Scientist: The target is a hemerythrin-like domain-containing protein from Gammaproteobacteria, possibly just one domain of it.

Target sequence: MMEEYDWLFHEHSIQEEMLEDCNEAANLLLWDECKETFNIMITMMKTHMALEEEVIYPAYERHPDLPQDPVKALRLEHDHLVQRFSDLYQILKKRNSEHLVSAIKLAILDLNHHHDKEEDFFPPMAGHLLLP

Starting minibinder, 67 residues: MSSKEKLKEVVDIYQKLAEKLLESLKDKDGEFFEKIKKYIEKMENESPDKRLDIFYELFKEVVEELQ

The predicted pose of the binder on its target:
């Protein structure tokens, strides 16, 4: 049962590590590395969020006895994260190290908080999502 | 671990999920089984970032089938 969550939690950890890698690259003025890491992270993030919105969240939402407000908040947080990452890319294009490092630190806090919420909700649903 | 290595690790996870899906379909839905099999074969022949794009297309097919 817990092994069926390993891929989800593992990917959350990788996303967080990659955002930290972007921060380190920006701080060191390694702009090609920063841009490459950011682009890879965004591609992974978009696919991951799509899996959540199309499979994971609906599986939770089909159980009306479970509280619905938390998953509604998670969906809104996806919209906010997409906007924050779009803003980060604009800052990255200007190669403003101090501004980008500050903005990435805020994004890391938002991402960590978002992932903590998901990791609290998904274990109760394991039997419904991963069993055919 | 480099960003490309981290991407490969995630893509390997997705590849394993797709293979488990294919095995569960083995004797049940021949048309969908063959479609998933083709996506898996495409992924095996591509670089990690292209594999992610292929998995996203596979994912959309799975969502359509569940509806």
């Amino acid at each position: 049962m817990m092994e069926e969550y390993d891929w989800l939690f593992h990917e959350h950890s990788i996303q967080e590590e990659m955002l930290e890698d972007c921060n380190e690259a920006a701080n060191l003025l390694l702009w090609d590395e920063c841009k490459e890491t950011f682009n890879i992270m965004i591609t992974m993030m978009k696919t991951h969020m799509a899996l959540e919105e199309e499979v994971i969240y609906p599986a939770y939402e089909r159980h009306p006895d479970l509280p619905q407000d938390p998953v509604k908040a998670l969906r809104l947080e996806h919209d906010h994260l997409v906007q924050r990452f779009s803003d980060l890319y604009q800052i990255l294009k200007k190669r403003n190290s101090e501004h980008l490092v500050s903005a990435i630190k805020l994004a890391i806090l938002d991402l960590n908080h978002h992932h903590d919420k998901e990791e609290d909700f998904f274990p109760p649903m394991a039997g419904h999502l991963l069993l055919p | 671990m480099s960003s490309k290595e981290k991407l490969k690790e995630v893509v390997d996870i997705y590849q394993k999920l797709a293979e488990k899906l294919l095995e569960s379909l083995k004797d049940k839905d021949g048309e969908f089984f063959e479609k998933i099999k083709k996506y898996i074969e495409k992924m095996e022949n591509e670089s990690p970032d292209k594999r992610l794009d292929i998995f996203y297309e596979l994912f959309k097919e799975v969502v359509e089938e569940l509806q």

What is the site like?

Colleague: It is mostly helical, with hydrophobic target residues such as W7, I14, I40, M44 and L51 among acidic ones such as E11, E17, D21 and E36. The binder meets it with helices 1 and 3. All structures and binding effects here are computed estimates, untested by experiment.

Scientist: The first trial makes binder substitutions E9I and P48A. What happens?

Colleague: E9 hydrogen-bonds to target H10 and rests against H10 and I14; P48 has no stable contact. The pair is predicted to be beneficial and is kept. I9 touches only target I14, and A48 stays off the interface. Hydrophobic packing or a steadier helix 3 could be responsible.

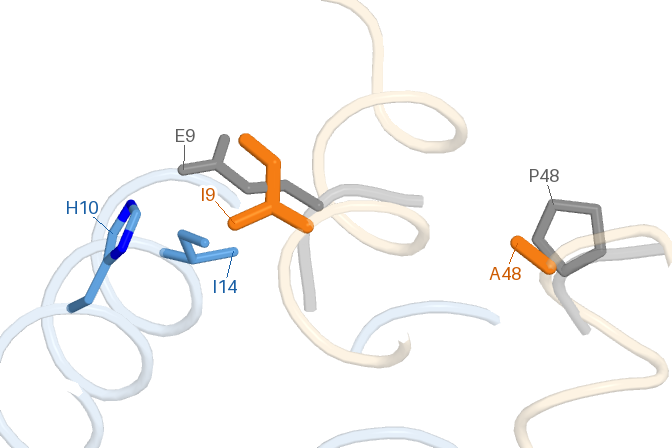
E9I and P48A, with old side chains gray, new ones orange, and target H10 and I14 blue. Throughout, dashed lines are the polar contacts of just the one model drawn; the text follows the consensus of the predictions, so the two can differ.

Scientist: What about I9M with Y14T?

Colleague: I9 touches target I14, while Y14 lies against target E11 and T47 and hydrogen-bonds to E11. This is predicted to be very harmful, leaving no reliable pose. Threonine is probably too short to replace tyrosine, though M9 may contribute.

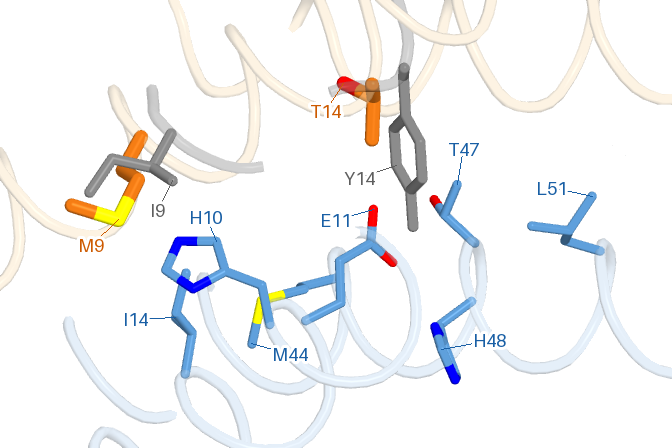
Y14T and I9M near target H10, E11, I14 and T47.

Scientist: And V10P, I13M, F59H and V63F together?

Colleague: V10 contacts target E11, I14 and M44; I13, target M2, W7 and H10; F59, target A50, L51, E54 and V55; and V63, target E54. The modelled interface deteriorates sharply, and the binder's placement becomes uncertain. A helix-breaking proline is one suspect among the four.

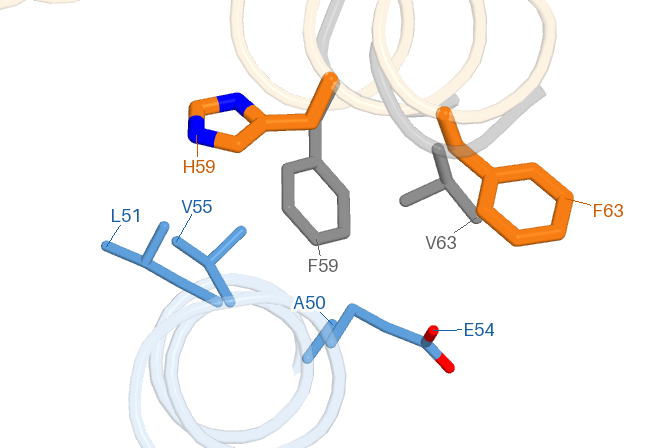
F59H and V63F laid onto the earlier pose, beside target A50, L51, E54 and V55.

Scientist: How do K6R and L52W fare?

Colleague: K6 forms salt bridges with target E17 and D21 and lies along I14 and M18. L52 sits on target T43, M44 and T47. The pair is predicted to be strongly deleterious, with no dependable pose. Tryptophan may be too bulky there.

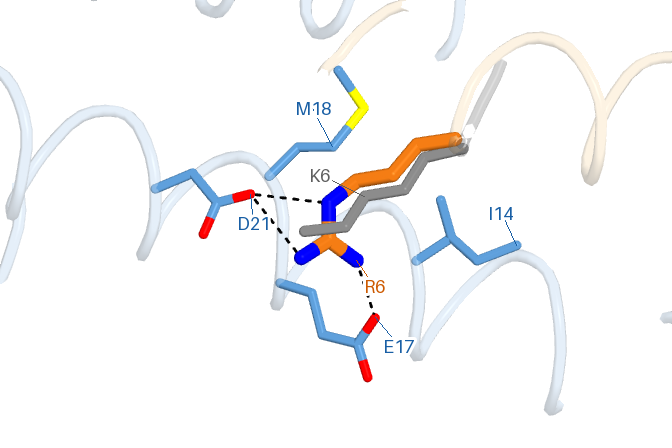
K6R near target I14, E17, M18 and D21.

Scientist: What of S3W with K16W?

Colleague: S3 hydrogen-bonds to target T37; K16 has no lasting contact. These are predicted to be harmful. W3 trades that bond for packing on target M18, E36 and I40, while W16 only grazes the target. Extra bulk apparently doesn't ensure fit.

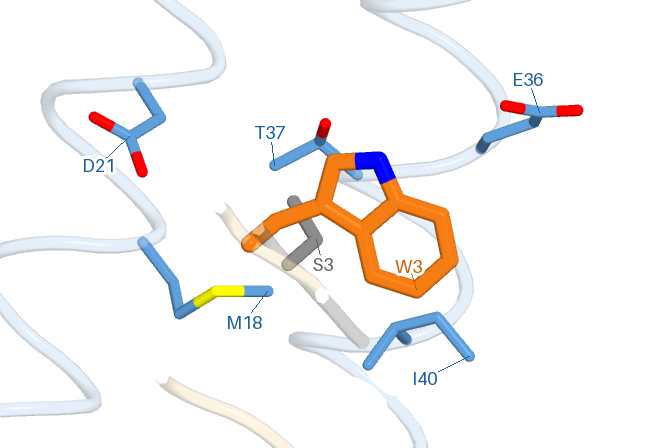
S3W among target M18, E36, T37 and I40.

Scientist: Suppose we make I13V and Y14F?

Colleague: I13 touches target M2, W7 and H10, and Y14 donates its hydrogen bond to target E11. The modelled interface deteriorates badly, with no trustworthy pose. Both Y14 replacements remove that reach to E11, which suggests it matters, though neither comes alone.

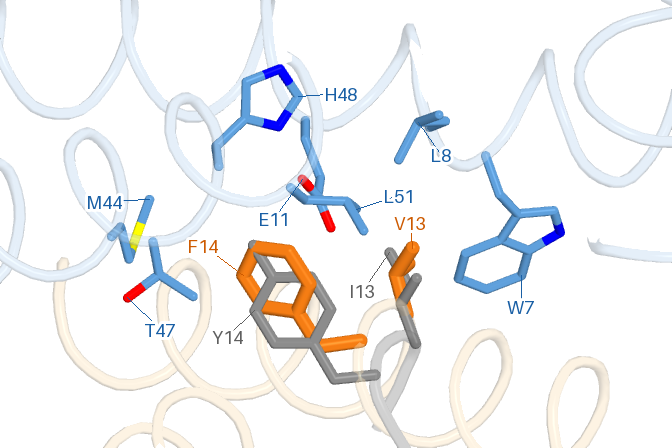
Y14F and I13V near target W7, E11 and T47.

Scientist: And K4F with I13F?

Colleague: K4 just brushes target E36 and I40; I13 lies on target M2, W7 and H10. The combination is predicted to be deleterious. F4 skims target I40, and F13 shifts to target W7 and L8. Losing contact with H10, or the positive charge near E36, may be the cost.

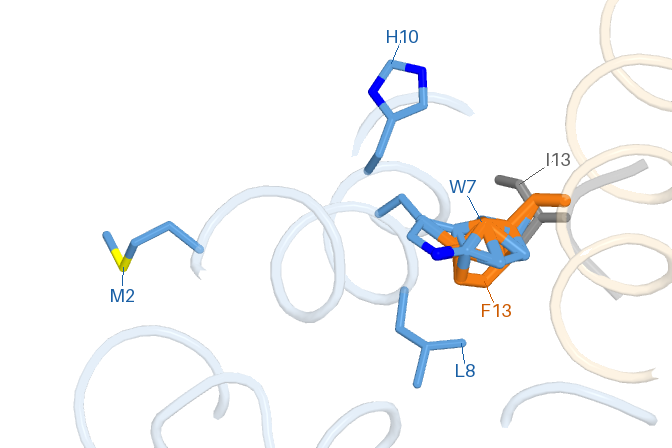
I13F beside target M2, W7, L8 and H10.

Scientist: What do S3I and L17M do?

Colleague: S3 bonds to target T37, and L17 leans on target W7. The modelled interface deteriorates. I3 makes only glancing contacts, and although M17 adds target L51, binder L52 loses target T47. Position 3 may prefer something small.

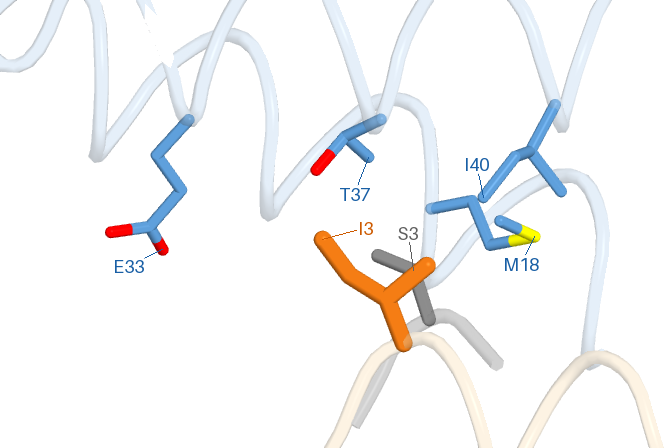
S3I near target M18, T37 and I40.

Scientist: How about I9G and F59V?

Colleague: I9 covers target I14, and F59 spans target A50, L51, E54 and V55. This trial is predicted to be harmful. G9 loses contact, V59 keeps only target L51 and V55, and neighboring contacts slip. Both remove hydrophobic surface, and glycine may loosen the helix.

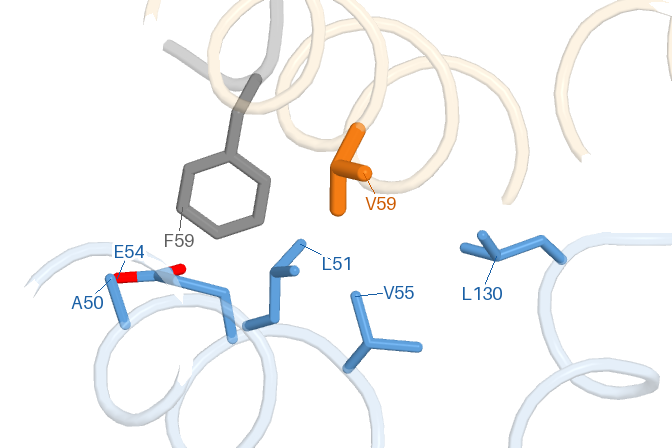
F59V facing target A50, L51, E54 and V55.

Scientist: Then L7I with L52N?

Colleague: L7 nestles against target I40 and M44, and L52 against target T43, M44 and T47. The prediction is that this is deleterious. I7 keeps its partners; N52 hydrogen-bonds to target T47 but loses M44. The new bond probably cannot repay the lost hydrophobic packing.

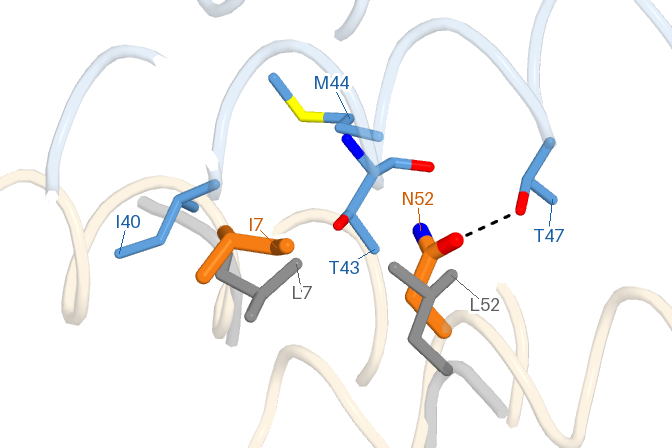
L52N and L7I against target I40, T43, M44 and T47.

Scientist: What follows from S3A, I9L, L17Q and Y56F?

Colleague: The old residues touch target T37, I14, W7 and T47, respectively. The set is predicted to be neutral and is not kept. Each replacement retains its partner, and F56 adds target A50. A3 cannot make serine's hydrogen bond, so that bond seems dispensable.

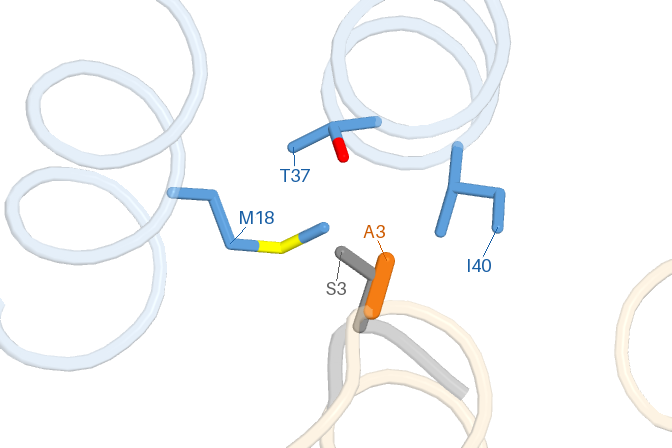
S3A near target M18, T37 and I40.

Scientist: And S3A with L17V, N45K and E65D?

Colleague: S3 meets target T37 and L17 target W7; N45 and E65 make no steady contact. The modelled interface improves, making this the best design so far. A3 and V17 keep their partners. Binder Y14 gains target W7, and helix 3 exchanges contacts at target T47 and A50 for E54 and V55. A subtle repositioning may help, but no single substitution can be credited.

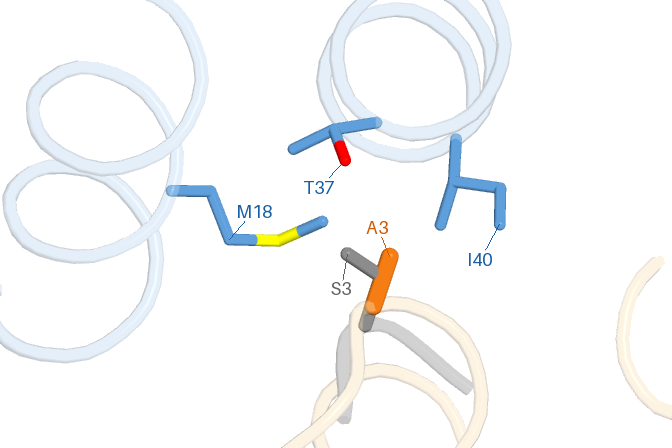
S3A beside target T37, with M18 and I40.

Scientist: What about K4R and L7W?

Colleague: K4 now forms a salt bridge with target E36, and L7 contacts target I40 and M44. They are predicted to be severely harmful. R4 preserves the bridge, but the new tryptophan loses target M44, probably because it fits leucine's space poorly.

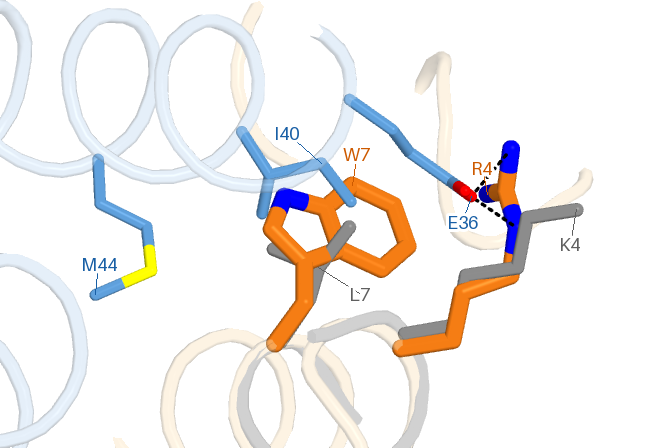
L7W and K4R near target E36, I40 and M44.

Scientist: How does K6R do alongside S24N?

Colleague: K6 pairs with target E17 and D21; S24 touches target P132. The modelled interface deteriorates. R6 keeps both salt bridges, while N24 loses its contact. That loss or arginine's different shape might explain it.

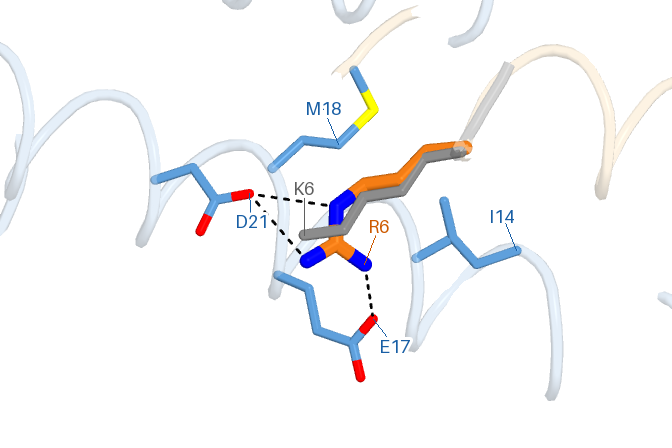
K6R with target I14, E17, M18 and D21.

Scientist: And L7I with L52F?

Colleague: Both leucines touch target M44, with L7 also on I40 and L52 on T43 and T47. This is predicted to be highly deleterious, yielding no credible pose. Since L7I kept a pose earlier, and L52W also accompanied its loss, a ring at position 52 is the likelier problem.

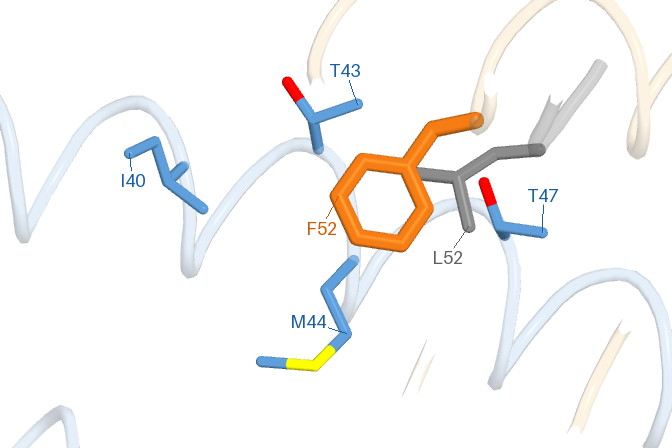
L52F near target I40, T43, M44 and T47.

Scientist: What happens with I13E and Q67H?

Colleague: I13 rests on target W7 and H10, and Q67 hardly reaches target R62. The pair is predicted to be helpful and is carried forward. E13 gives up target W7 but hydrogen-bonds to H10, while H67 packs against target R62 and hydrogen-bonds to it. Binder K60 and L66 gain target V55 and P132. Polar partners plausibly suit these edges, though their shares are unknown.

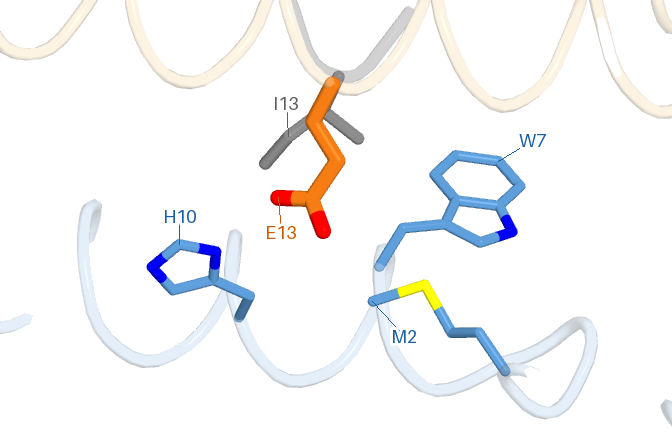
I13E near target M2, W7 and H10.

Scientist: And K16N with F55Y?

Colleague: K16 has no stable contact; F55 sits against target W7 and L51. The modelled interface deteriorates greatly. Neither new residue holds a contact, and binder L21, L52 and F59 each lose one. The added hydroxyl may be unwelcome in this hydrophobic patch, though asparagine could also weaken helix 1.

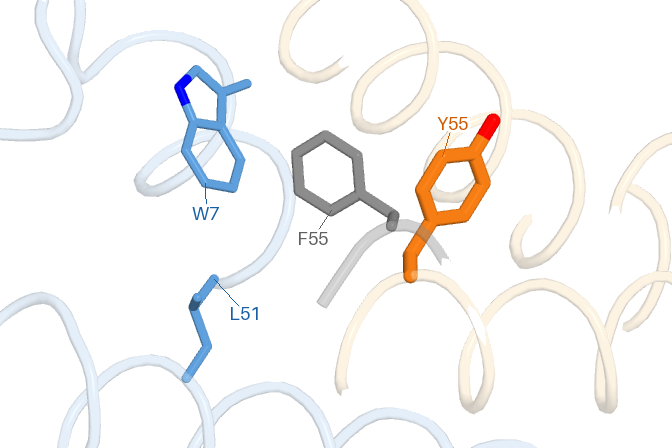
F55Y beside target W7 and L51.

Scientist: Which design is best overall?

Colleague: The one carrying S3A, E9I, I13E, L17V, N45K, P48A, E65D and Q67H. It is predicted to be far better than the start, with a confidently modelled interface.

Final sequence: MSAKEKLKIVVDEYQKVAEKLLESLKDKDGEFFEKIKKYIEKMEKESADKRLDIFYELFKEVVEDLH

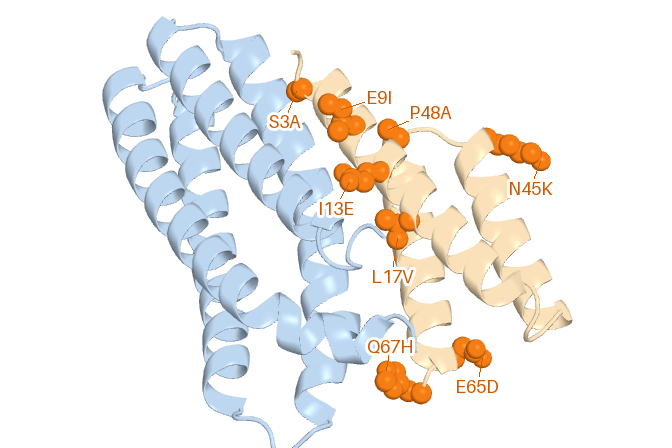
The final complex, target pale blue and binder pale orange, with changed side chains as orange spheres.

Scientist: So what does this target want from a binder?

Colleague: The predictions favor a closely fitted hydrophobic center: binder L7 and V10 over target I40, M44 and I14, L52 on target T43 and T47, and F55 and F59 on target W7 and L51. Around it they favor binder Y14 bonding to target E11, lysines at 4 and 6 facing target E36, E17 and D21, a small residue at 3, and polar E13 and H67 meeting target H10 and R62.

They disfavor rings at binder positions 7 and 52, bulk at 3, shrinking 59, tyrosine at 55, replacing Y14, and proline or glycine within helix 1. Every substitution came with others, so these individual preferences remain inferences.